# A nanobody interface with an ABM domain-containing protein

Target, an ABM domain-containing protein: MGIMVDFRVKPGCWEAFNAHIRTHAAATLAEEPGCERFDVLQPLGADGKPDHGRIMLCEIYRDMAAFDAHRANPRMPSVAAGSKDLLAGRELTVCELA

Starting nanobody (VHH), numbered sequentially along the chain: ELQLVESGGGLVQAGGSLTVSCAASGRPITEFIMGWSRQAPGKERELVAGISRDGSPWYADTVKGRFTISRDNAKNTLYLQMNSLKPEDTAMYYCAAVELIGLAESVFYWGQGTQVTVSG

The predicted pose of the binder on its target:
Amino acid sequence: MGIMVDFRVKPGCWEAFNAHIRTHAAATLAEEPGCERFDVLQPLGADGKPDHGRIMLCEIYRDMAAFDAHRANPRMPSVAAGSKDLLAGRELTVCELA
Amino acid sequence: ELQLVESGGGLVQAGGSLTVSCAASGRPITEFIMGWSRQAPGKERELVAGISRDGSPWYADTVKGRFTISRDNAKNTLYLQMNSLKPEDTAMYYCAAVELIGLAESVFYWGQGTQVTVSG
């Protein structure tokens, strides 16, 4: 199972969100044996410099049950609460691995 | 409305076994990802075990091989069989039901918890 997330970060909120989401990524990898990959990706602008208006995730789970376990992790409400005021938007795509 | 009531906690000596139960009412547990979490004093609530809507179980590494999650859909009840208990397993054990909303959102329903204390 592949999960791609595209966050739009509010002006002035990049440092807080970057720290928050990197903590979440590390905790997920440490706690969830079904989580095979959890990368925090910093998009680059056309000039090749970081676009601090966006952060993306690339997540790989062993199967749907592993992704369900991630969605049922008791940390998830806290992660969502810590993100809410820092983001202007979020788009999530659930993928099969080709 | 979904309600969850845990039972079966107690004092048990190290190496012993205990089963905790979670009786659900209001809605069928097959609508949810069901799971057990635990919280020791001064620590965050941590995932212990879960069972997906299709019945597939999963476990935290710290309990794998020792704990077994199961459900009885006819009784609308979730179970956690805990074997080879260690003092480190001492915690309040919470039943959770997780309702998936779309692809990205979930709503958590919690019981009140049942205390498991492992001595020795």
């Amino acid at each position: 199972m592949g999960i791609m997330v595209d966050f739009r970060v509010k002006p002035g909120c990049w440092e807080a969100f970057n720290a928050h989401i990197r903590t979440h990524a590390a905790a997920t990898l440490a706690e969830e044996p079904g989580c095979e990959r959890f990368d925090v990706l910093q998009p680059l602008g056309a000039d090749g410099k970081p676009d601090h208006g966006r952060i993306m995730l690339c997540e790989i789970y062993r199967d749907m049950a592993a992704f369900d376990a991630h969605r049922a992790n008791p940390r998830m409400p806290s992660v969502a609460a810590g993100s809410k005021d820092l983001l202007a938007g979020r788009e999530l795509t659930v993928c099969e691995l080709a | 409305e979904l309600q969850l009531v845990e039972s079966g906690g107690g004092l048990v000596q190290a190496g012993g076994s205990l089963t905790v139960s979670c009786a659900a009412s209001g809605r069928p547990i097959t609508e949810f990802i069901m799971g057990w979490s635990r919280q020791a004093p001064g620590k965050e609530r941590e995932l212990v075990a879960g069972i997906s809507r299709d019945g597939s179980p999963w476990y935290a590494d710290t309990v794998k091989g020792r704990f077994t999650i199961s459900r009885d859909n006819a009784k609308n009840t979730l179970y956690l069989q805990m074997n080879s208990l260690k003092p480190e397993d001492t915690a309040m054990y919470y039943c959770a039901a997780v309702e998936l909303i779309g692809l990205a959102e979930s709503v958590f329903y919690w019981g009140q918890g049942t205390q498991v204390t492992v001595s020795g």

All structures and outcomes here reflect a prediction model's view of the interface, not laboratory measurements.

## The target's D68 and its R71–P77 stretch

In simulations of the complex, the binder variant A104->D/F108->E was predicted to bind less favorably than the starting design, which remained the template, the best design so far. In the template's CDR3, A104 rested on the target's strand residue L92, and F108 lay across the target's A72, N73, P74, M76 and P77. The variant could not be placed reliably. Burying carboxylates against these largely nonpolar surfaces was probably costly, though the two effects could not be separated.

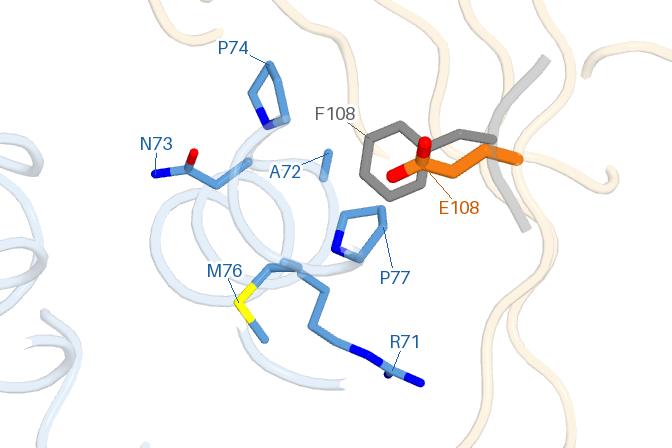
The binder's F108->E change beside target R71, A72, N73, P74, M76 and P77, with the old side chain gray, the new one orange and target residues blue. Each close-up shows one of several predicted models, with close polar atoms joined by dashes; the description keeps to bonds found in a majority of the models.

The V98->I/F108->Y variant's predicted affinity for the target decreased, and the template was kept. The binder's V98 and F108, both in CDR3, had met at target A72. Isoleucine adds only a methylene group and tyrosine only a hydroxyl, yet no dependable binding mode emerged. Crowding or a poorly accommodated hydroxyl was possible, but there were no new contacts to check this against.

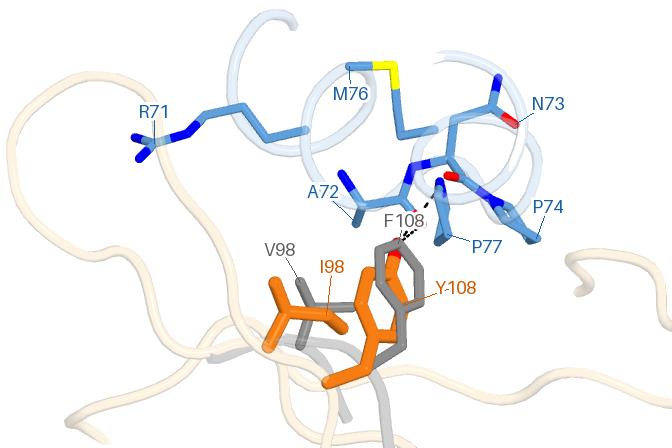
The binder's V98->I/F108->Y changes, with target R71, A72, N73, P74, M76 and P77.

The S52->T/L100->D variant looked like a worse binder than the template in the predictions. The binder's S52, in CDR2, had grazed the target's helical A65 and D68, while L100, in CDR3, had leaned on target R71. The variant's position was uncertain. An acid might seem a natural partner for arginine, but arginine also has a hydrocarbon stem, which leucine can cover far better than aspartate can.

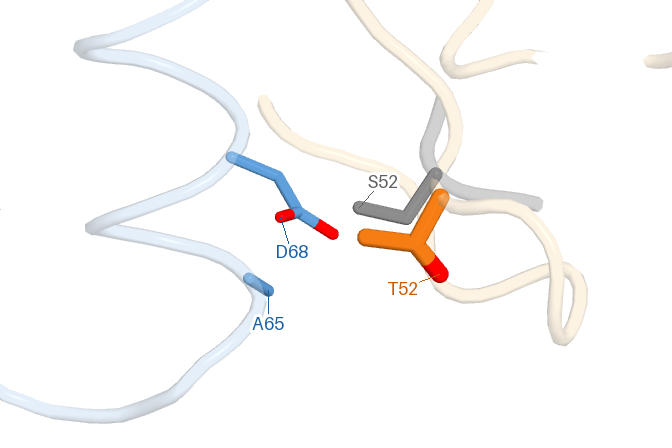
The binder's S52->T change near target A65 and D68.

Modeling suggested that, upon S52->T/L100->E, the binder lost affinity for the target. Glutamate reaches farther than aspartate, but exchanging it for the leucine on target R71 again gave no convincing complex. Repulsion from the target's nearby D68 may have affected both acids. Because both variants also carried T52, its extra methyl group near target A65 and D68 was another possible cause.

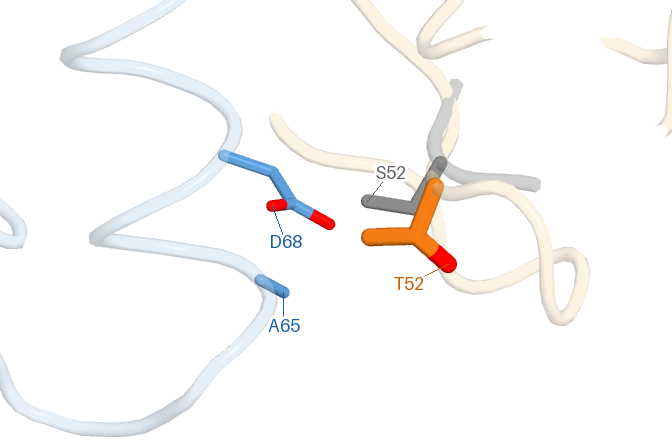
Target A65 and D68 beside the binder's S52->T change.

The predicted binding verdict for S52->D/W58->F was steady, and the template stayed as it was. In CDR2, D52 brought a negative charge close to the target's D68, which serine had only brushed. W58 had rested against target A69, whereas the smaller F58 found no lasting partner. Both differences appeared unfavorable, so the contacts did not explain the result.

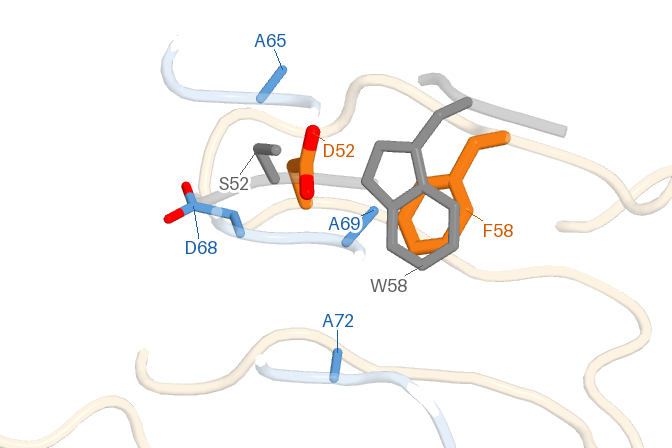
The binder's S52->D/W58->F changes, with target A65, D68, A69 and A72.

When the complex was simulated, the I33->H/L100->D variant was predicted to bind less favorably than the template. The binder's I33, in CDR1, had lain against target D68, and L100 against target R71. With both aliphatic side chains made polar, the binder had no well-defined placement. This fitted the idea that an acid suited position 100 poorly, while leaving histidine's own effect unknown.

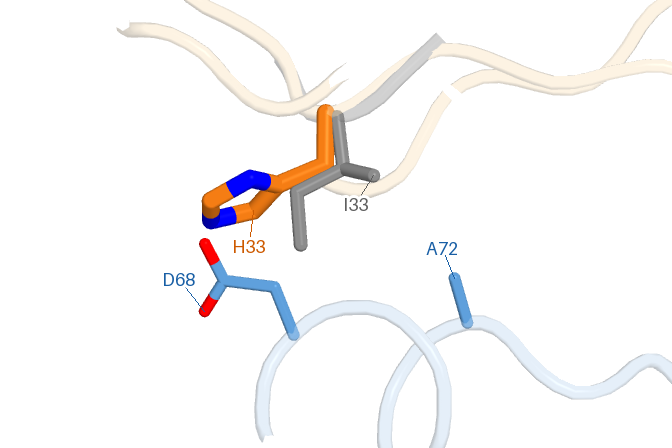
The binder's I33->H change, laid onto the template's pose, with target D68 and A72.

The S52->K/F108->T variant's computed affinity decreased. Lysine at binder position 52 could in principle have paired with target D68, but no trustworthy pose supported such a salt bridge. Threonine is much too small to cover the target surface from A72 to P77 as F108 had, so lost packing was a plausible contributor. Neither change was kept.

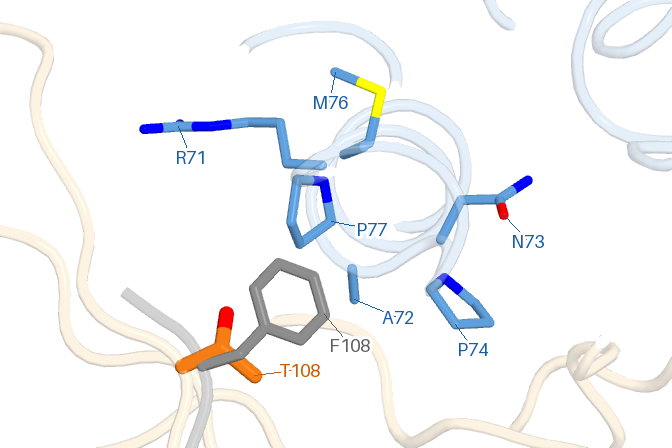
The binder's F108->T change, overlaid on the template's pose, with target R71, A72, N73, P74, M76 and P77.

## CDR2, CDR3 and the target's arginines

As modeled, the L100->Y/A104->D variant looked like neither a better nor a worse binder, and the template was retained. Y100 preserved leucine's packing against target R71 and added a hydrogen bond to it. D104 traded alanine's contact with target L92 for packing and a salt bridge with target R90. Meanwhile, the binder's L103 left target V94, and S106 lost its hydrogen bond to the backbone of target R71. The gains and losses may have canceled.

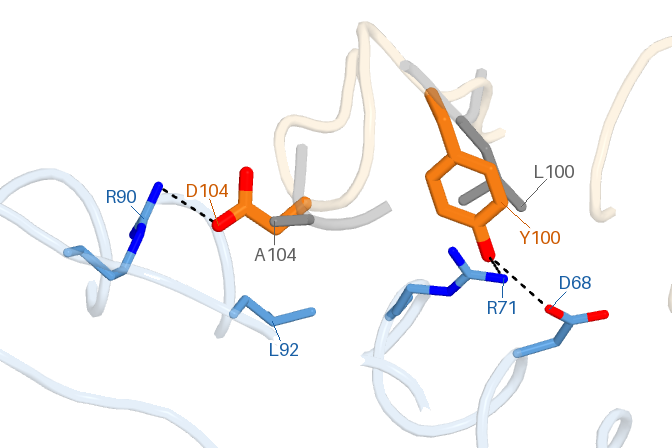
The binder's L100->Y/A104->D changes, with target D68, R71, R90 and L92.

Upon S52->L/G102->E, modeling indicated that the binder lost affinity. Both original residues had made only glancing contact, S52 with target A65 and D68, and G102 with target R71. The variant settled into no reliable pose. Small residues can matter despite touching little: leucine may have been too bulky, or replacing glycine may have restricted the shape of CDR3.

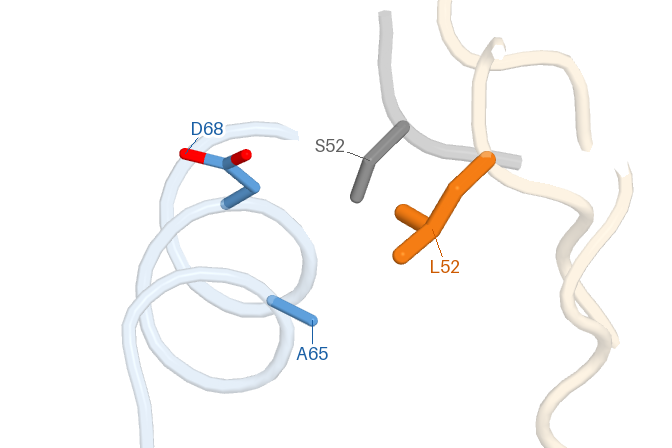
The binder's S52->L change next to target A65 and D68.

For W58->Y/E105->D, the computed verdict was improved binding, and this variant became the template. Y58 kept an aromatic ring on target A69. In CDR3, E105 had scarcely reached the target's strand residue R90, whereas the shorter D105 formed a salt bridge with it, along with a backbone hydrogen bond to target R71. The binder's I33, S37 and L100 also gained packing against target A72, P74 and D68, respectively. Better charge placement was a likely contributor, although neither change was tested alone.

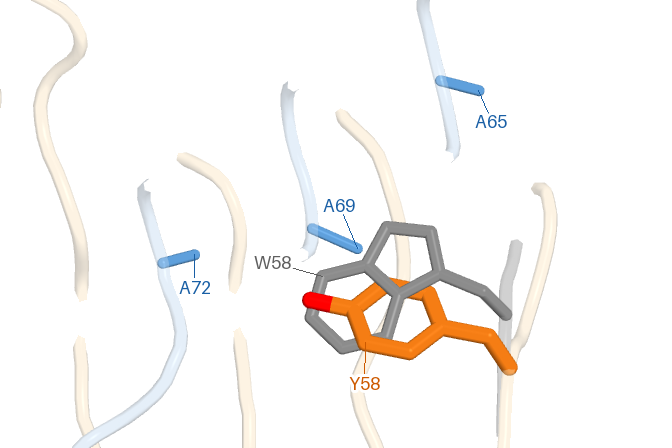
The binder's W58->Y change, with target A65, A69 and A72.

In simulations, the R53->K/L100->I variant was predicted to bind about as favorably as the new template and was not carried forward. K53, in CDR2, skimmed target D68 just as arginine had. I100 stayed against target R71 but gave up leucine's contact with D68. The binder's S52 gained packing on target A65 and D68, while G102 and D105 lost backbone hydrogen bonds to target R71. These conservative changes seemed to redistribute contacts without net benefit.

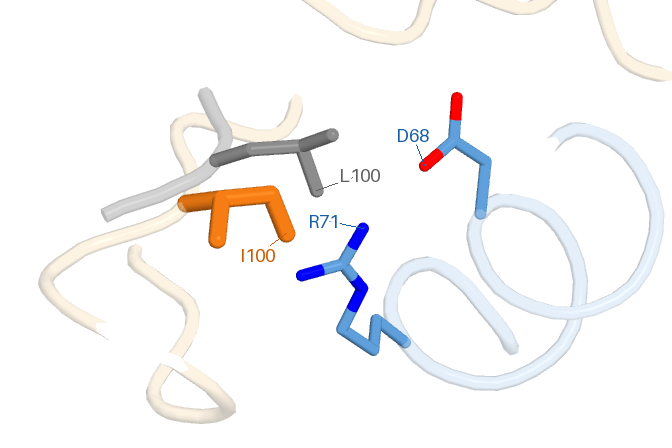
The binder's L100->I change beside target D68 and R71.

## The helical surface around A72 and the strand at L92

The V98->I/F108->H variant's predicted affinity increased, making it the template. I98 maintained valine's contact with target A72. H108 covered less of the target than phenylalanine had, retaining A72 and P77, but it formed a hydrogen bond to the backbone of R71. The binder also shifted: S52 now hydrogen-bonded to target D68, Y58 reached target A66, and framework L47 moved from target P74 to A69. The binder's I33 and S37 released target A72 and P74, respectively.

I98 had earlier fared poorly alongside Y108, which suggested that histidine's compact polar ring made the difference. The templates differed, however, so the comparison did not isolate it.

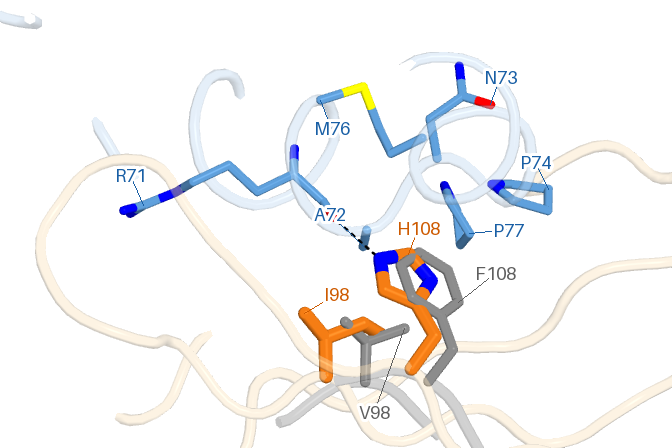
The binder's V98->I/F108->H changes, with target R71, A72, N73, P74, M76 and P77.

The Y58->F/S106->L variant looked like a better binder in the predictions and took over as the template. Y58 had touched target A66 and A69, whereas F58 lay along the helix against A65, D68, A69 and A72. In CDR3, S106 had by now only a faint contact with target R71, while L106 packed against both R71 and M76. The binder's A104 gained a backbone hydrogen bond to target R90, and L103 lost one to target R71.

Broader nonpolar packing probably helped, from either change or both. F58 had found no stable contact when paired with D52 in the starting design, so its fit apparently depended on its surroundings.

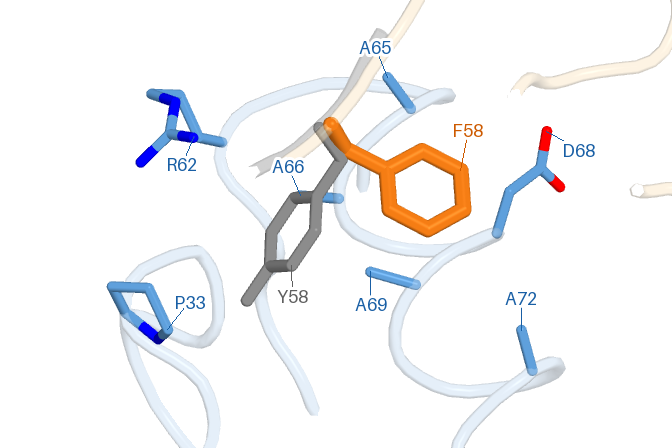
The binder's Y58->F change, with target P33, R62, A65, A66, D68, A69 and A72.

Modeling suggested that, upon S56->T/L103->K, the binder retained its affinity, and the template did not change. In CDR2, S56 had no regular partner and T56 just grazed target A65. In CDR3, L103 had brushed target L92 and V94, and K103 brushed only L92. The binder's L100 also lost its packing on target R71. Both changed positions seemed peripheral, which could explain why even a new charge was tolerated.

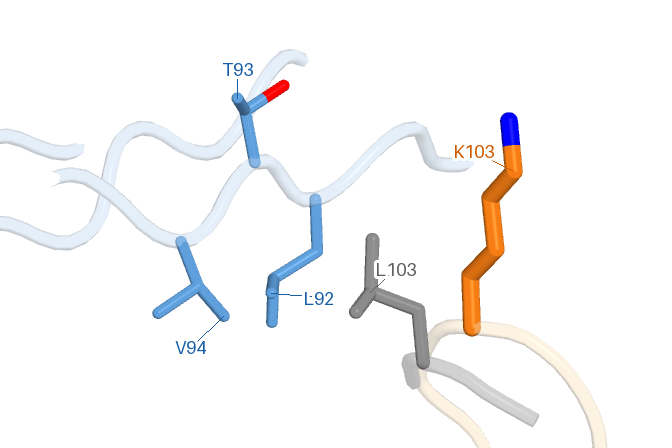
The binder's L103->K change near target L92, T93 and V94.

The predicted verdict for F58->M/H108->V was greatly worsened binding, and the variant was set aside. F58 had covered the target helix from A65 to A72, and H108 had combined packing on target A72 and P77 with a hydrogen bond to the R71 backbone. No credible pose remained without them. Flexible methionine lacks a flat face, and valine's short side chain cannot hydrogen-bond, so the loss of either ring could have contributed.

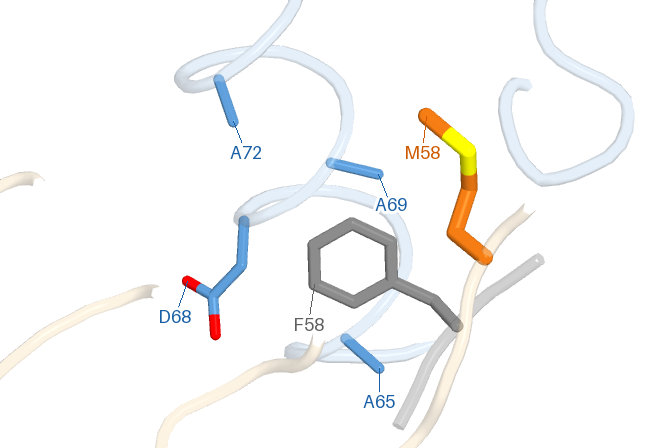
The binder's F58->M change, with target A65, D68, A69 and A72.

In the simulated complex, the G102->T/H108->F variant was predicted to bind about as favorably as the template, which was kept. Neither glycine nor threonine at binder position 102 engaged the target consistently. F108 gave up histidine's hydrogen bond but added target N73 and M76 to its packing on A72 and P77. The binder's A104 lost its backbone hydrogen bond to target R90. Wider packing may have offset the missing bonds, and histidine showed no clear advantage in this setting.

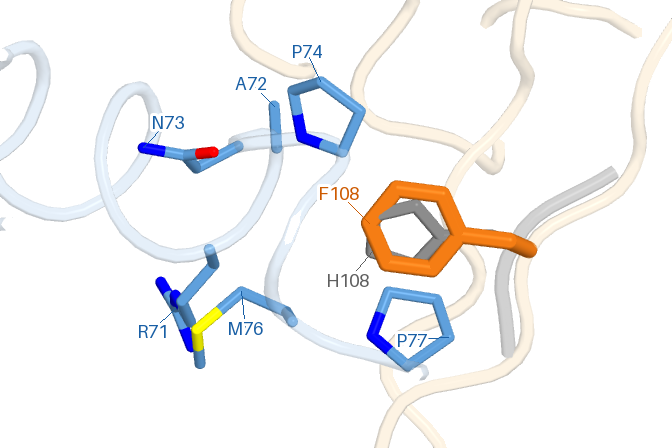
The binder's H108->F change, with target R71, A72, N73, P74, M76 and P77.

The S52->T/L106->N variant's computed affinity decreased sharply, leaving the template in place. T52 pressed against target A65 and D68 but lacked serine's hydrogen bond to D68. N106 hardly touched target R71, where leucine had covered both R71 and M76. The binder's F58 also lost contact with target A65 and A72. Threonine's methyl may have disturbed the seating of CDR2, and polar asparagine was probably a poor match for a nonpolar patch.

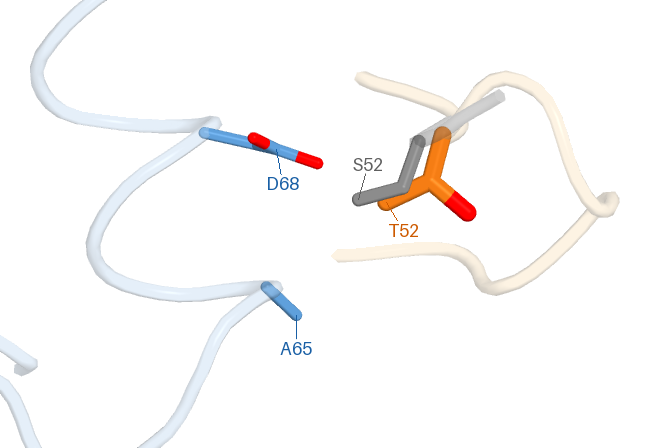
The binder's S52->T change, shown with target A65 and D68.

## The whole interface

The best design overall carried W58->F/V98->I/E105->D/S106->L/F108->H. It was predicted to bind far better than the starting nanobody, and its interface was modeled with confidence.

Final sequence: ELQLVESGGGLVQAGGSLTVSCAASGRPITEFIMGWSRQAPGKERELVAGISRDGSPFYADTVKGRFTISRDNAKNTLYLQMNSLKPEDTAMYYCAAIELIGLADLVHYWGQGTQVTVSG

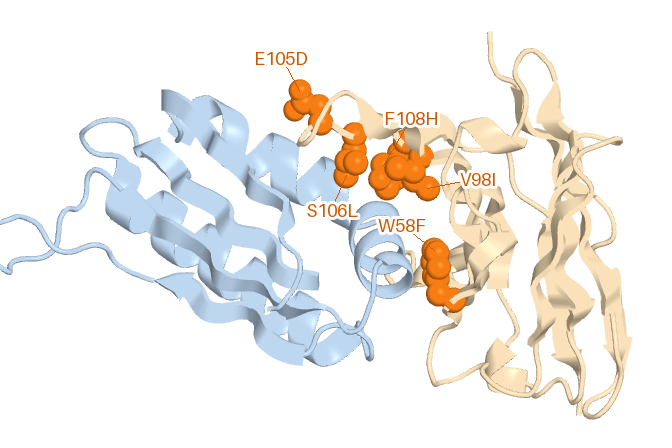
The final complex, with the target pale blue, the binder pale orange and side chains that differ from the start as orange spheres.

On the target's helical surface from A65 to A72, the predictions favored an aromatic ring at binder position 58, phenylalanine in the best design, and a small serine at 52 that could hydrogen-bond to target D68. Aliphatic side chains surrounded them, with the binder's I33, L47, I98 and L100 on target D68, A69, A72 and R71, respectively.

Toward target M76 and P77, they favored a nonpolar leucine at binder position 106 and either histidine or phenylalanine at 108. At the target's strand, the preferred arrangement had a short acid, the binder's D105, paired with R90, and the binder's A104 against L92. The framework completed the site, with R45 and W110 on target P74 and D61 on target P33.

Because the changes came in pairs, advice on any single position remained an inference. The predictions disfavored variants with an acid at binder position 100, with glutamate, threonine, valine or tyrosine at 108, with methionine at 58, with asparagine at 106, or with threonine, leucine or lysine at 52. Overall, they favored rings and aliphatic side chains over the target's helices, supported by well-placed hydrogen bonds, with negative charge directed toward target R90.